# Designing a minibinder against the thioesterase YigI

Target, the medium/long-chain acyl-CoA thioesterase YigI: MSEPDSDFAPVDALIRKALNDQGLFRHMGAEIVELSRGNAVVALAYRDEVAQHNGFFHGGAVGFLVDVACAAAGGSALRQPGSTVLTAEYKLNIVAPARRGRLVCRATVVKPGRSLIPVEAKVYAVGDNGTERLVAVGLATMAVVTAERVAA

Starting design, a 78-residue minibinder: SEDAKVLIALSKAIIKRLEKKGIKVSEKEAEKILKLAYAFLKFWRKWLGLKSFSEFTKEQLKEIADLFYAHILRKRKQ

Computed backbone of the complex, before any changes:
Amino acid sequence: MSEPDSDFAPVDALIRKALNDQGLFRHMGAEIVELSRGNAVVALAYRDEVAQHNGFFHGGAVGFLVDVACAAAGGSALRQPGSTVLTAEYKLNIVAPARRGRLVCRATVVKPGRSLIPVEAKVYAVGDNGTERLVAVGLATMAVVTAERVAA
Amino acid sequence: SEDAKVLIALSKAIIKRLEKKGIKVSEKEAEKILKLAYAFLKFWRKWLGLKSFSEFTKEQLKEIADLFYAHILRKRKQ
Repeated sequence: MSEPDSDFAPVDALIRKALNDQGLFRHMGAEIVELSRGNAVVALAYRDEVAQHNGFFHGGAVGFLVDVACAAAGGSALRQPGSTVLTAEYKLNIVAPARRGRLVCRATVVKPGRSLIPVEAKVYAVGDNGTERLVAVGLATMAVVTAERVAA
Repeated sequence: SEDAKVLIALSKAIIKRLEKKGIKVSEKEAEKILKLAYAFLKFWRKWLGLKSFSEFTKEQLKEIADLFYAHILRKRKQ
């Protein structure tokens, strides 16, 4: 990842630590692929533990990927010291099944508001040759809160 | 200044950790490390509401150093 804005490096480090400190993030086996201000790319490899009964990625796993990618993107856009984001809502439309391989979610902040940060996301299935097929679209609202408020 | 002392100490500690892993640090890389160390300290000072780098606790400086070191290692593997 290129760092043309040196002030982003500590934000990048903070978000990576915050996600990797989540037991669920580690348990799901998710990976942060890219992170820049207002943008995040998170990947999830197929395995039986994230599958539904027909061998596709579980819809809940797709939702998890959208949630964490949007939170990372929203958090990367914060300008207020001591603030973080919580998911207020998200809508998920799964438009194609995905089986084995890998999912990649690309999340982009629509507008970094002071209190609310809308984030759009697209989830792709990545084939062996690197081709991508759209699996889901999402729109999330991230609420800006103080870090002290959520630690209490 | 006290801020400069903290900055230099963090930069030296990171370079020493890299050298212990067998990674040689050129003068150009050392300059980049110093600039990034300043960015990390400046960010965390503001995040924690501190007026100067000298107000960091030992625990806070250790966490900053660990995050900074992890960042450096990650960038070198790309």

The site lay along a target helix spanning Ser6 to Lys17 and extended to a loop at Pro81 and Gly82. The binder met it with its second and third helices. Nothing was measured experimentally; all structures and binding effects were computational predictions. Each round made replacements in the best design so far, called the parent sequence.

1. Phe40Leu, Leu67Ala, Arg74Leu and Lys75Asn together were predicted to compromise affinity severely. In the parent sequence, Phe40 rested on the target's Ala9, Pro10 and Ala13, Leu67 lay against its Lys17, and Arg74 formed a salt bridge with its Asp12. Lys75 had no stable partner. The variant could not be placed reliably, perhaps because it gave up both nonpolar bulk and a charge pair.

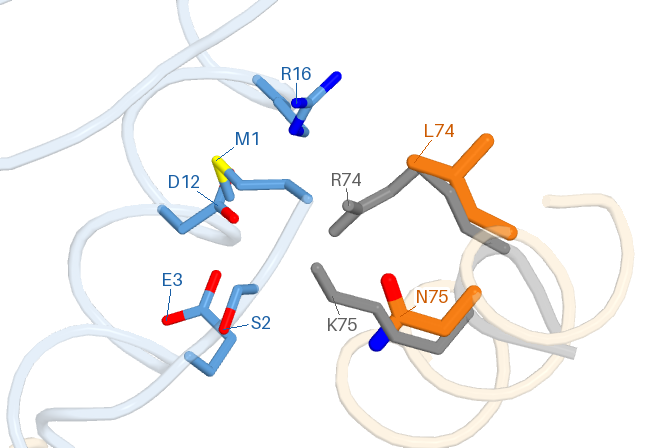
Arg74Leu and Lys75Asn laid onto the parent's pose near target Asp12 and Arg16, with old side chains gray, new ones orange and target residues blue. In every panel, a dashed line is a polar contact in that particular model; the text counts only contacts that most of the models share.

2. The variant with Phe43His, Leu67Met, Arg74Tyr and Lys75Arg was expected to bind far more weakly than the parent sequence. Phe43 had covered the target's Pro10, Val11 and Leu14, a greasy patch probably ill suited to polar histidine. With no dependable model of the complex, however, no single replacement could be blamed.

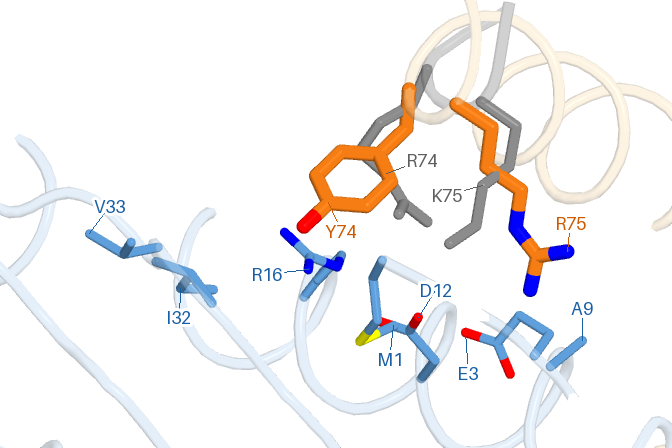
Arg74Tyr and Lys75Arg laid onto the parent's pose near target Ala9, Asp12 and Arg16.

3. Phe40Trp showed poorer predicted binding, and its position on the target became uncertain. The small target residues Ala9, Pro10 and Ala13 had offered phenylalanine a shallow seat, which the larger indole ring may have overfilled.

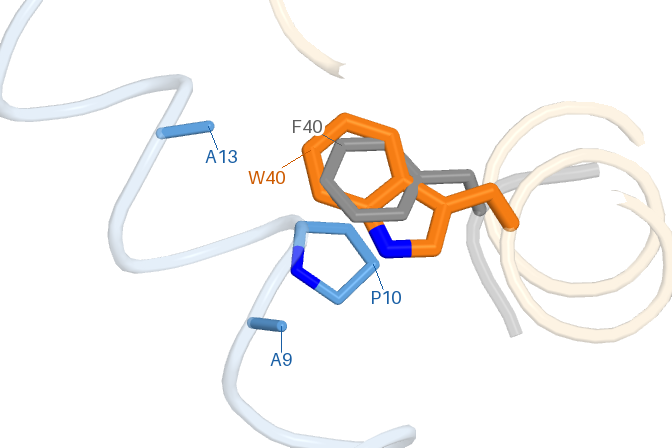
Phe40Trp with target Ala9, Pro10 and Ala13.

4. Arg74His, placed in the parent sequence, seemed unfavorable to modelled binding and left no trustworthy arrangement. Arginine had paired with the target's Asp12 while lying against its similarly charged Arg16. Histidine, shorter and mostly neutral, probably sacrificed the salt bridge without enough compensation.

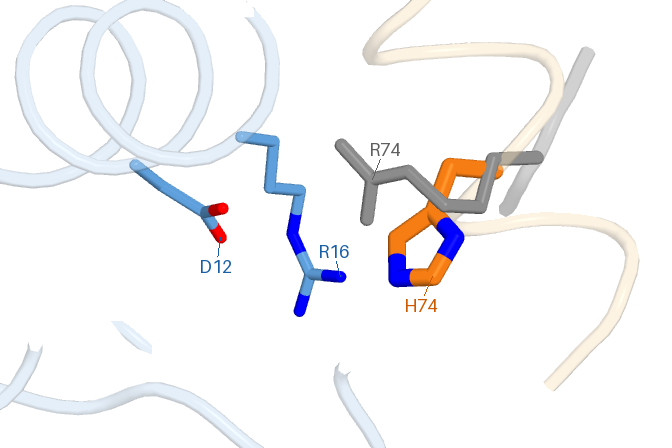
Arg74His with target Asp12 and Arg16.

5. Phe40Tyr was predicted to compromise affinity greatly, and the binding geometry was unresolved. Tyrosine adds only a hydroxyl, but the target's Ala9, Pro10 and Ala13 side chains offer it no hydrogen bond. Together with round 3, this suggested a snug, nonpolar place for the binder's ring.

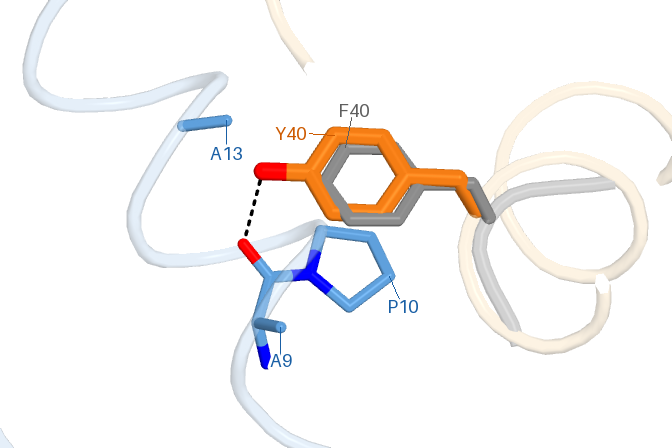
Phe40Tyr with target Ala9, Pro10 and Ala13.

6. The Glu63Asp variant was expected to bind more weakly than the parent sequence. Glutamate had leaned on the target's Lys17, whereas aspartate made no lasting contact. The charge was unchanged, so the loss of reach was the likely cause.

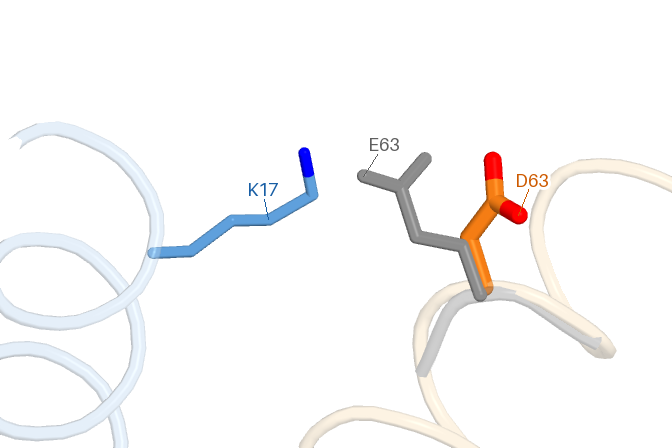
Glu63Asp with target Lys17.

7. Leu36Ala showed poorer computed binding, with no convincing placement. Leucine had only grazed the target's Ala9, so direct contact explained little. It may have helped support the binder's own helices.

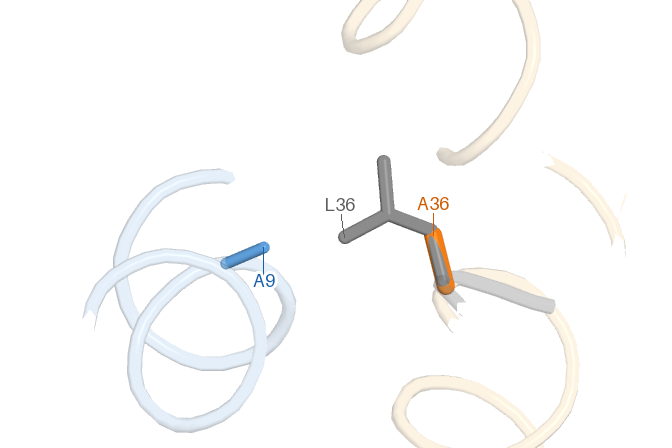
Leu36Ala with target Ala9.

8. Ala39Met, Phe40Tyr, Trp47Leu and Gln78Ile together appeared highly unfavorable to predicted binding, and no reliable complex emerged. Ala39 had sat against the target's Ser6, Trp47 had spanned its Leu14, Pro81 and Gly82, and Gln78 had no regular contact. Phe40Tyr alone had already fared very poorly, so little could be learned about the others.

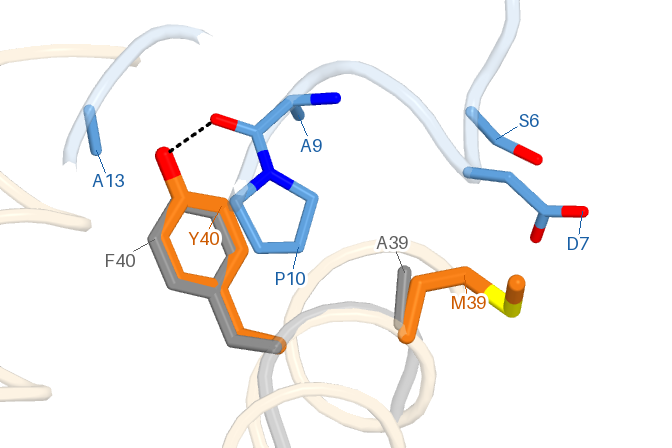
Phe40Tyr and Ala39Met with target Ser6, Ala9, Pro10 and Ala13.

9. Phe43Ala was predicted to compromise affinity and left the binder's placement in doubt. A methyl group presumably could not cover the target's Pro10, Val11 and Leu14 as the aromatic ring had.

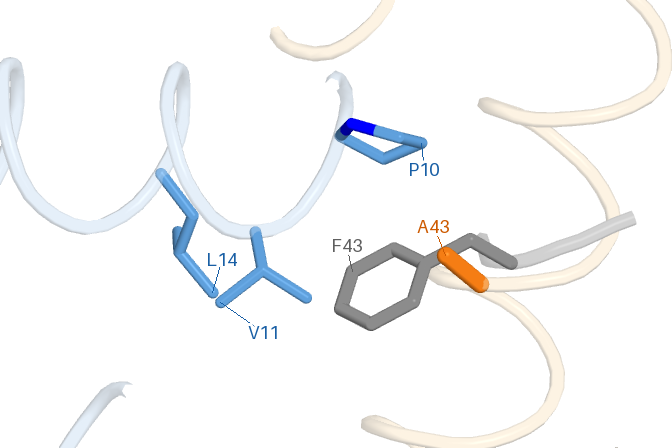
Phe43Ala with target Pro10, Val11 and Leu14.

10. The Phe43Tyr variant was expected to bind much more strongly than the parent sequence. Tyrosine kept the contacts with the target's Pro10, Val11 and Leu14 and also reached Pro81. Its extra length apparently let it bridge the target's helix and loop, so the hydroxyl that was costly at binder position 40 suited position 43. This variant became the parent sequence.

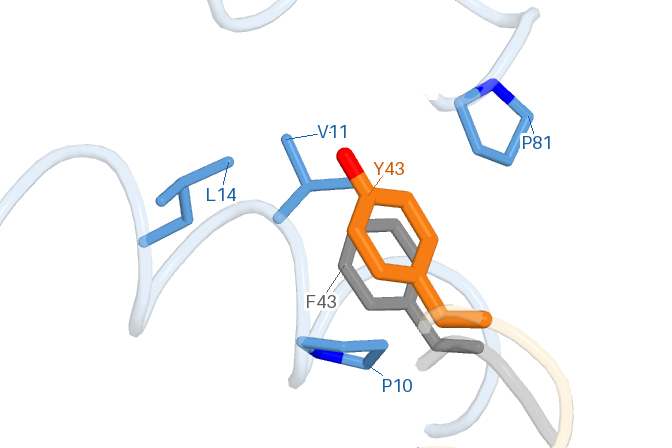
Phe43Tyr with target Pro10, Val11, Leu14 and Pro81.

11. The combination of Ala39Met, Phe40Trp, Trp47Thr and Arg74Glu showed far poorer predicted binding and had no well-defined position. Trp47 had by now touched the target's Ala147 as well as Leu14, Pro81 and Gly82, a surface threonine could hardly span. Glu74 would have put a negative charge near the target's Asp12. Either might have added to the known cost of Phe40Trp.

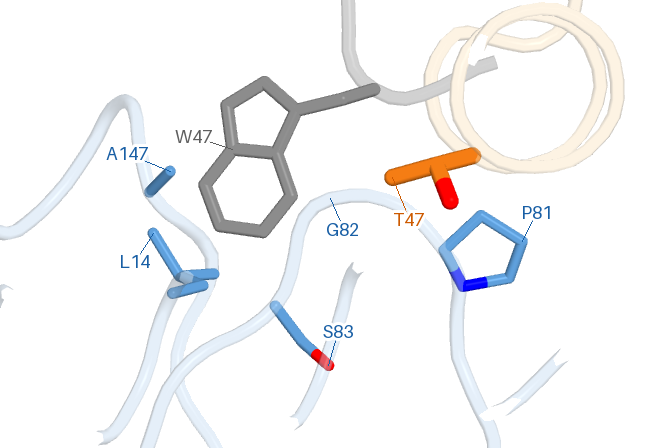
Trp47Thr with target Leu14, Pro81, Gly82 and Ala147.

12. His71Arg seemed strongly unfavorable to computed binding, and the complex could not be modelled with confidence. Histidine had lain against the target's Ala9. A flexible, charged chain was probably a poor substitute for a flat ring on that small nonpolar residue, even with the target's Asp12 nearby.

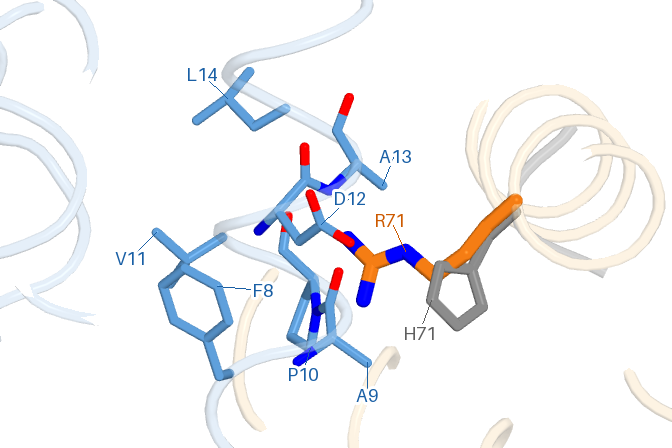
His71Arg laid onto the parent's pose near target Ala9, Asp12 and Ala13.

13. His71Tyr was predicted to boost affinity. Tyrosine retained the contact with the target's Ala9 and extended to Asp12. A longer ring seemingly covered more of the target helix without the charge arginine had brought. The replacement joined Tyr43 in the parent sequence.

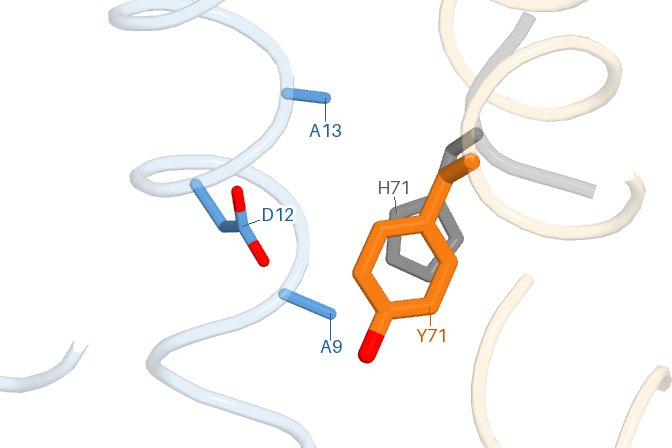
His71Tyr with target Ala9, Asp12 and Ala13.

14. The variant with Lys32Asn, Leu36Thr, Lys46Leu and Lys75Arg was expected to bind far more weakly than the parent sequence. Leu36 had rested on the target's Ser6, but threonine merely brushed Ala9. Asn32 lost lysine's faint contact with target Met1, Arg75 traded a light touch on target Asp12 for one on Pro4, and Leu46 stayed on target Pro81. The binder's unchanged Lys42 also lost its salt bridge to target Asp7. Shrinking position 36 again may have mattered, but its effect was not isolated here.

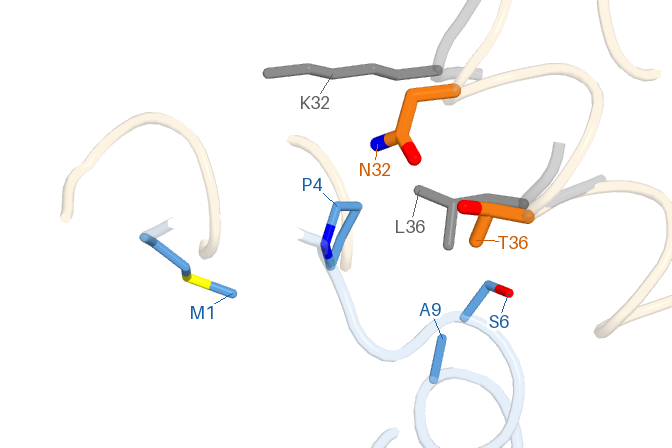
Leu36Thr and Lys32Asn with target Met1, Pro4, Ser6 and Ala9.

15. The combination of Ile14Thr, Trp44Phe, Leu48Trp and Arg74Tyr showed better predicted binding. Tyr74 gave up the salt bridge to target Asp12 but lay against Arg16 and hydrogen-bonded to it, removing a close pairing of positive charges. The binder's Tyr71 gained a hydrogen bond to target Asp12, and its Leu67 reached target Leu14. Phe44 kept tryptophan's contact with that leucine, while binder positions 14 and 48 had no consistent target contact before or after. Arg74Tyr offered a plausible explanation, but it was never tried alone and had also been part of round 2. All four replacements were carried forward.

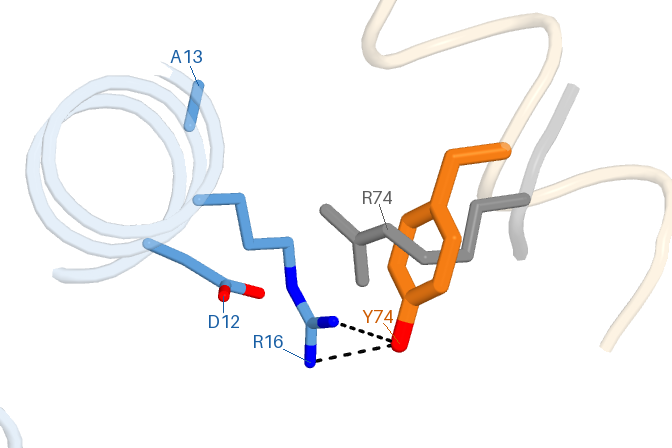
Arg74Tyr with target Asp12, Ala13 and Arg16.

16. Leu67Glu, placed in the parent sequence, appeared very unfavorable to modelled binding. Leucine had touched the target's Ala13, Leu14 and Lys17. Glutamate lost Leu14 and formed no salt bridge with Lys17, suggesting that this position needed nonpolar packing more than an opposite charge.

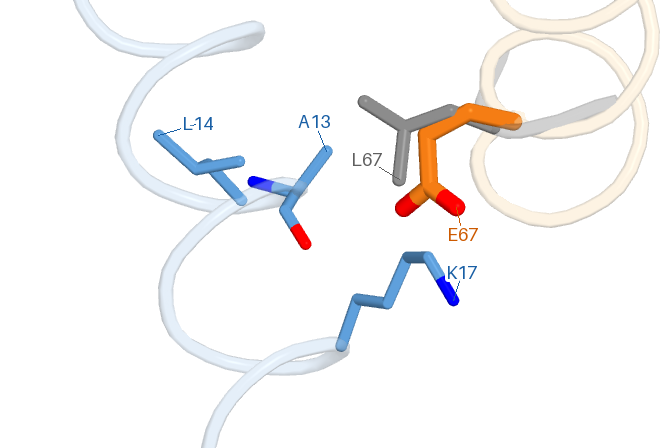
Leu67Glu with target Ala13, Leu14 and Lys17.

The best design came from round 15 and carried Ile14Thr, Phe43Tyr, Trp44Phe, Leu48Trp, His71Tyr and Arg74Tyr. It was predicted to bind far better than the starting design, with a confidently modelled interface.

Final design: SEDAKVLIALSKATIKRLEKKGIKVSEKEAEKILKLAYAFLKYFRKWWGLKSFSEFTKEQLKEIADLFYAYILYKRKQ

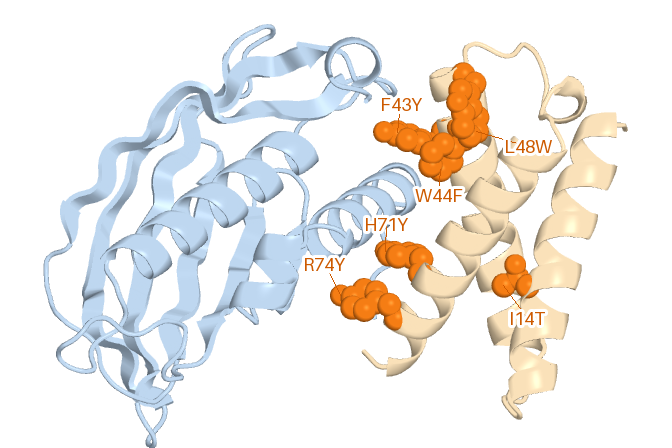
The final complex, with the target pale blue, the binder pale orange and side chains that differ from the start as orange spheres.

The predictions favored an aromatic, largely nonpolar binder face over the target's helix and neighboring loop. Its core was Phe40 on target Ala9, Pro10 and Ala13, and Tyr43 reaching from target Pro10, Val11 and Leu14 to Pro81. Phe44, Trp47 and Leu67 surrounded target Leu14, with Trp47 also covering the loop. At the polar edge, the favored design had Tyr71 and Tyr74 hydrogen-bonding to target Asp12 and Arg16, respectively, and Lys42 pairing with target Asp7.

The predictions argued against larger or more polar rings at binder position 40, shorter side chains at 36, 43 and 63, glutamate at 67, arginine at 71 and histidine at 74. Shrinking Trp47 also looked risky, though it was only tried alongside other replacements.